The site on this phycobilisome protein from Alicyclobacillus posed a problem of mixed chemistry. Its helices displayed aromatic and aliphatic side chains among histidines and charged residues, so a nanobody had to cover nonpolar surface while leaving the neighboring polar groups with partners or access to water. All structures and binding effects described here were inferred by computation, and none was measured.

Target sequence: MDAAEMEWARSVVESMYADHPELYDRYGERGREKCLEDNLHHVRHLRTCYELQDARFFVDYARWLDGILRAHGMETEHLLDNFRRMLDTVASVSSLSAAERTWYTSCLHQACEMLRVRQEG

Starting nanobody sequence: QVQLVESGGGLVQAGGSLRLSCAASRYLEYELFSAWFRRAPGKEREFVAAIFTDYRRTYYADSVKGRFTISRDHAKNTVSLQMNSLRPEDTAVYYCAIFALVKEDDKLKFLNYWGQGTRVTVSA

Residues were numbered sequentially along each chain, not by an antibody scheme. Each design was made from and compared with the working design, the best one up to that point.

Combining L32G and F33Y in CDR1 was computed to be unfavorable. Binder Leu32 had rested against target Tyr61 and Trp64, and binder Phe33 against target Phe57, but the variant could not be placed reliably. Glycine removes a nonpolar side chain and loosens the backbone, a plausible cost, although the two substitutions were not separated.

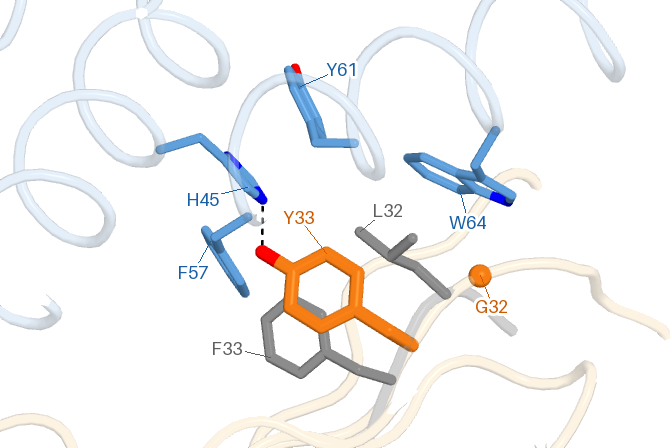
F33Y and L32G are shown with old side chains in gray, new ones in orange, and target His45, Phe57, Tyr61 and Trp64 in blue. These views use one predicted model apiece and draw its polar contacts as dashes; the text follows the consensus of the predictions, so the two can differ.

With E31M in CDR1 and F99H in CDR3, computed binding went down sharply. The backbone of binder Glu31 had hydrogen-bonded to target Trp64, while binder Phe99 lay among target His41, His45, Tyr61 and Trp64. The more polar histidine may have suited this cluster of rings poorly, but no dependable complex emerged and either change could have been responsible.

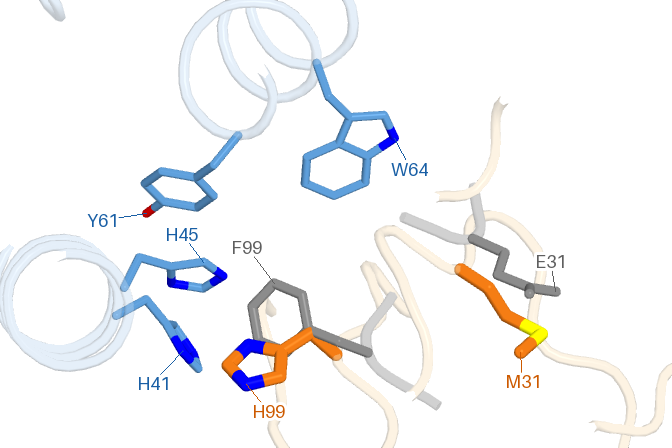
F99H and E31M are shown with target His41, His45, Tyr61 and Trp64.

E104D in CDR3 left computed binding about the same and was not kept. Neither acid touched the target consistently, which fit the indifference to side-chain length. A hydrogen bond appeared elsewhere, between binder Tyr30 and target His72, without evident benefit.

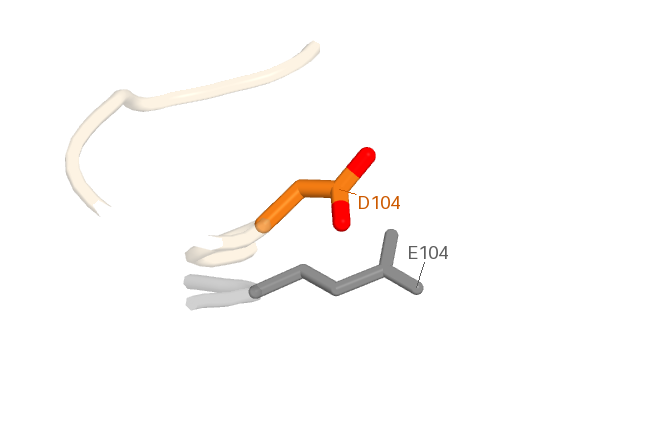
E104D is shown, with no target residue near enough to draw.

The design pairing Y59M in CDR2 with F99Q underperformed badly in silico. Binder Tyr59 had contacted target Leu52, Asp54 and Phe57 and hydrogen-bonded to target Asp60, an interaction methionine cannot reproduce. Two aromatic rings left the interface together, and with no credible binding geometry for the variant, their shares of the loss remained unknown.

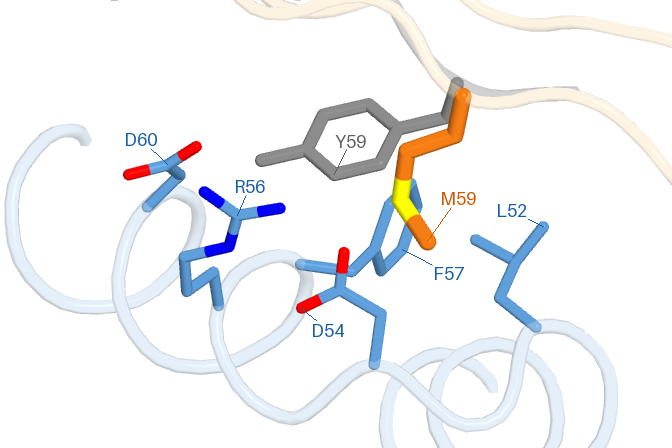
Y59M is overlaid on the earlier design's pose beside target Leu52, Asp54, Arg56, Phe57 and Asp60.

L108D in CDR3 was computed to be strongly unfavorable. Binder Leu108 had leaned on target Ile68 and His72, with a backbone hydrogen bond to target Lys34. The variant had no well-defined placement, but a carboxylate would probably have shed water at considerable cost beside the isoleucine.

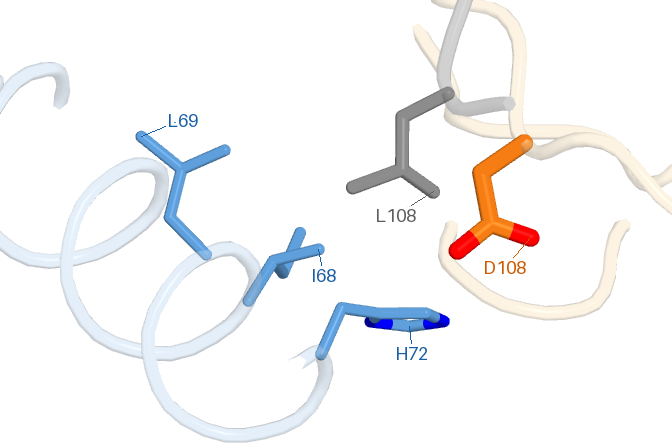
L108D is overlaid on the earlier design's pose beside target Ile68, Leu69 and His72.

When F33Y was combined with Y55N in CDR2, computed binding went up greatly, and this variant replaced the starting nanobody as the working design. Binder Tyr33 kept the contact with target Phe57 and added both packing and a hydrogen bond with target His45, whose imidazole is a natural partner for a hydroxyl. Binder Asn55 grazed target Asp60 and Arg63, whereas the tyrosine had made no lasting contact, and binder Tyr30 gained a hydrogen bond to target His72. The improvement belonged to the pair, though it suggested that L32G had been the liability in the first design.

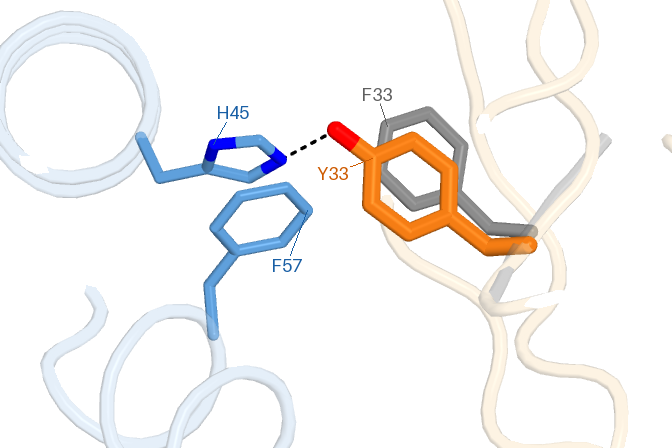
F33Y is shown with target His45 and Phe57.

A design carrying E31Y and the CDR3 substitution F110N was expected to be a weaker binder. Binder position 31 lost its backbone hydrogen bond to target Trp64 and only brushed that residue. Binder Phe110 had touched target Asp38, His41, Tyr61 and Leu65; asparagine kept the His41 contact and hydrogen-bonded to Asp38 but gave up the two hydrophobic partners. The loss at either position could have explained the result.

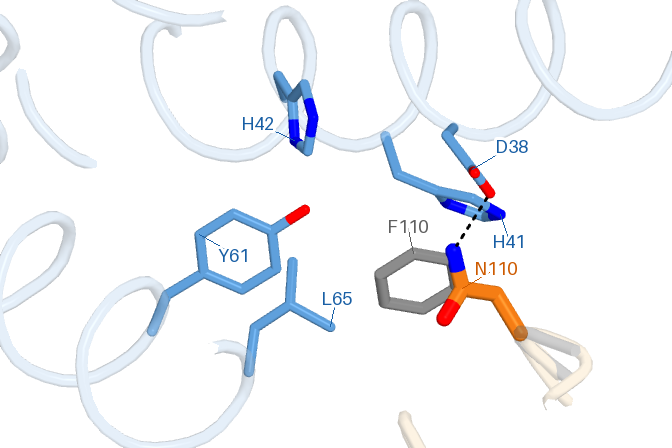
F110N is shown with target Asp38, His41, His42, Tyr61 and Leu65.

Y33G sent computed binding far down. Glycine retained none of the tyrosine's interactions with target His45 and Phe57, and a new contact between binder Arg57 and target Arg56 did not compensate. This pointed to an important side chain at position 33, without distinguishing the value of the ring from that of the hydroxyl.

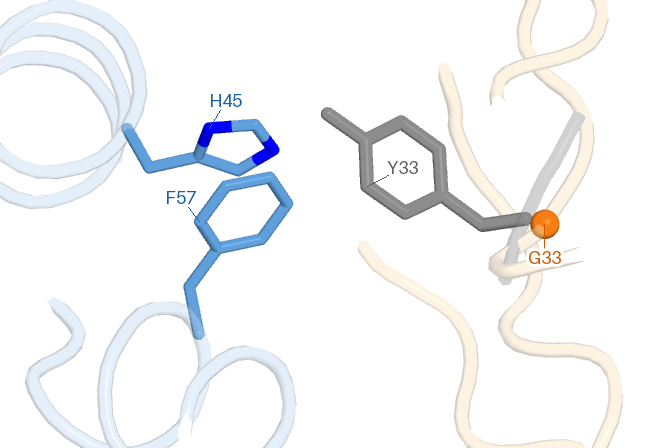
Y33G is shown with target His45 and Phe57.

The L32W design underperformed by a wide margin in silico. Leucine had contacted target Trp64, and tryptophan reached target His45 and Tyr61 as well, so lost packing did not explain the decline. The bulky indole may have strained the fit, and binder Lys107 now lay near the similarly charged target Arg30.

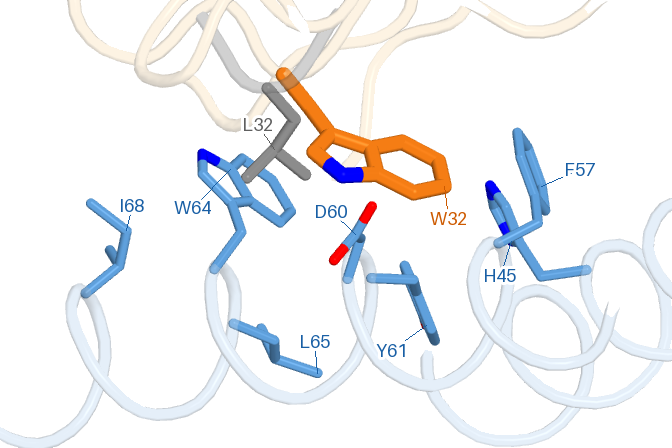
L32W is shown among target residues including His45, Tyr61 and Trp64.

F110L was computed to be favorable and entered the working design. Leucine gave up packing against target Asp38 and Tyr61, stayed against His41 and Leu65, and formed a backbone hydrogen bond to His41. Elsewhere, binder Phe99 gained contact with target His45, and binder Lys109 formed a salt bridge with target Glu37. A smaller side chain that remained nonpolar, unlike asparagine, may have let CDR3 settle while still covering target Leu65.

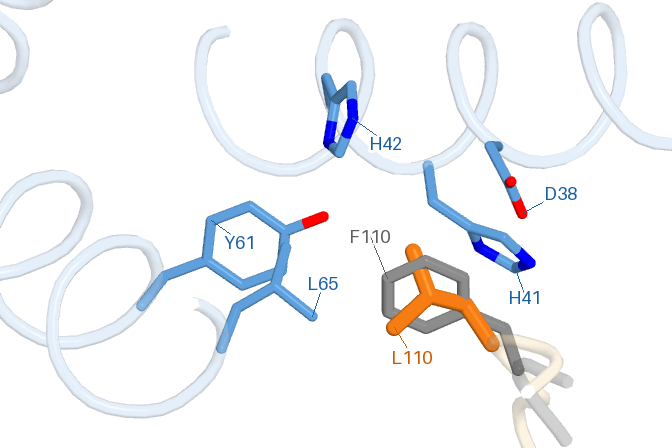
F110L is shown with target Asp38, His41, His42, Tyr61 and Leu65.

Y30D in CDR1 was computed to be roughly neutral and was not adopted. Aspartate preserved the contact with target Ile68 and the hydrogen bond to target His72, but not the packing against that histidine. Binder Leu101 also parted from target Leu65. The aromatic ring at position 30 therefore seemed dispensable.

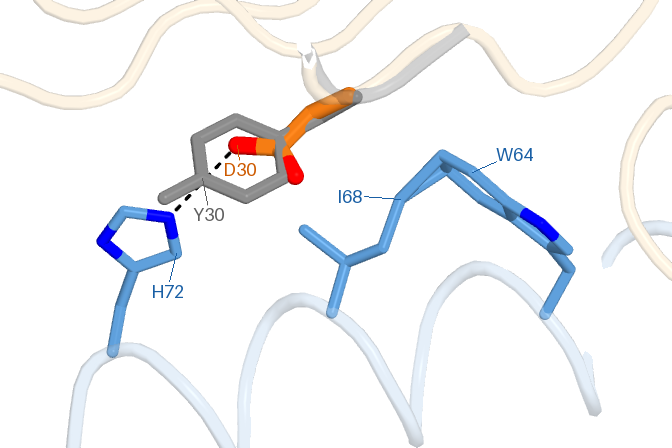
Y30D is shown with target Trp64, Ile68 and His72.

With Y30Q at the same position, computed binding went down. Glutamine still touched target Ile68 but lost both interactions with target His72, and the contacts of binder Arg57 and Leu101 weakened as they ceased to pack against target Asp60 and Leu65, respectively. Because tyrosine and aspartate both hydrogen-bonded to the histidine and glutamine did not, that bond plausibly mattered more than side-chain size.

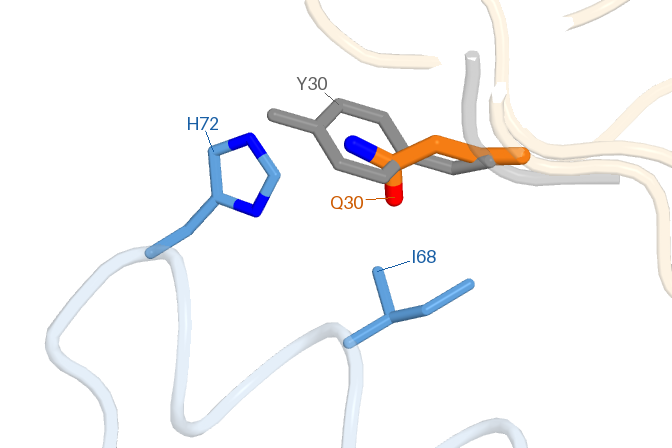
Y30Q is shown with target Ile68 and His72.

K109Y in CDR3 outperformed the working design in silico and was carried forward. It traded the salt bridge with target Glu37 for packing against target Lys34, whose methylene chain can support an aromatic ring. Binder Leu32 and Leu101 gained contacts with target Leu65 and Leu69, respectively, and binder Glu104 formed a salt bridge with target Arg30, although binder Leu110 lost its backbone bond to target His41. Exposed salt bridges often contribute little, so the broader packing may have outweighed the losses.

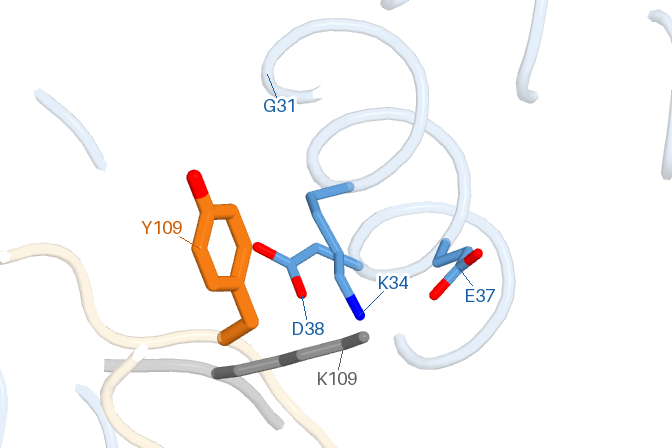
K109Y is shown with target Gly31, Lys34, Glu37 and Asp38.

The Y59I design was expected to be a much weaker binder. Binder Tyr59 had spanned target Leu52, Asp54, Arg56 and Phe57 while hydrogen-bonding to the target's Arg56 backbone and Asp60. Isoleucine kept only the Phe57 contact. Binder Asn55 also lost a hydrogen bond to target Asp60, and binder Leu101 its contact with target Leu69. Hydrophobicity alone apparently could not replace tyrosine's reach and hydroxyl, consistent with the earlier design containing Y59M.

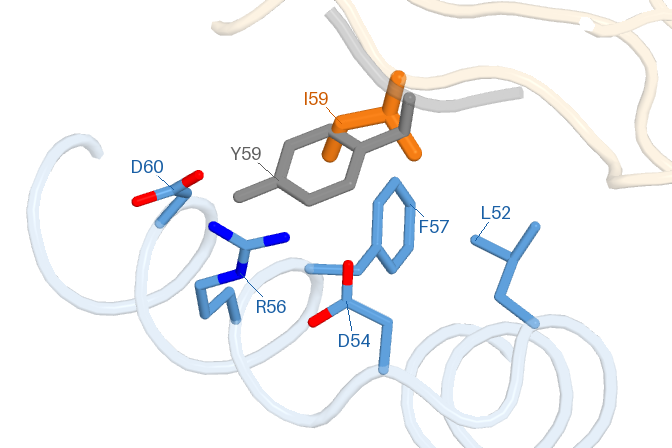
Y59I is shown with target Leu52, Asp54, Arg56, Phe57 and Asp60.

E31S together with K103Y in CDR3 was computed to be unfavorable. Binder Ser31 retained the backbone hydrogen bond to target Trp64, and binder Tyr103 reached target His72, whereas lysine had lacked a stable partner. However, binder Leu101 and Leu110 lost contact with target Leu69 and Leu65, respectively, and binder Arg57 approached the positive charge of target Arg56. These shifts may have cost more than the new contact supplied, but neither substitution could be singled out.

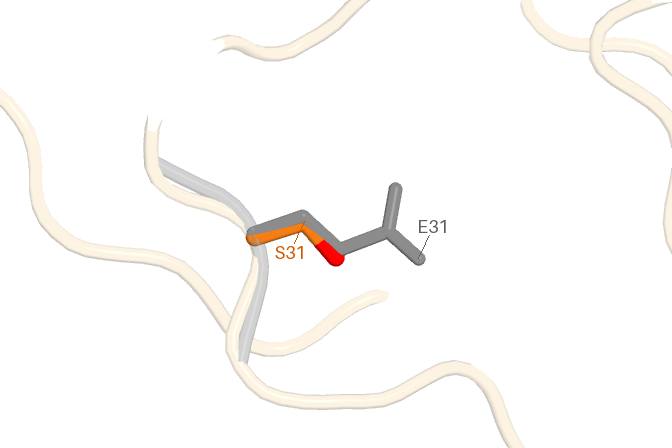
E31S is shown, with no target residue near enough to draw.

The best design overall carried F33Y, Y55N, K109Y and F110L. Its interface was modelled with confidence, and it was expected to be a much stronger binder than the starting nanobody.

Final nanobody sequence: QVQLVESGGGLVQAGGSLRLSCAASRYLEYELYSAWFRRAPGKEREFVAAIFTDNRRTYYADSVKGRFTISRDHAKNTVSLQMNSLRPEDTAVYYCAIFALVKEDDKLYLLNYWGQGTRVTVSA

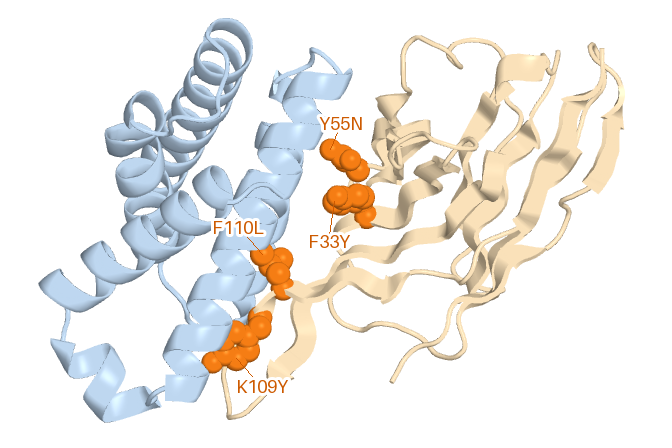
The final complex is shown with the target in pale blue, the binder in pale orange, and side chains that differ from the start as orange spheres.

Overall, the predictions favored tyrosines at binder positions 33 and 59, where the rings met target Phe57 and hydrogen bonds engaged target His45 and Asp60. They favored leucines at binder positions 32, 108 and 110, which joined binder Leu101 in covering the target's Trp64, Leu65, Ile68 and Leu69. They also favored tyrosine over lysine at position 109, against target Lys34, and a hydrogen-bonding partner for target His72 at position 30. Binder Asn55 and Arg57 supplied polar partners for target Asp60, and binder Phe99 rested on target His45, though none was tested alone. The changes predicted to be most worth avoiding were aspartate at 108, tryptophan at 32, glycine at 33 and an aliphatic side chain at 59, with paired substitutions also cautioning against polar residues at 99 and 110.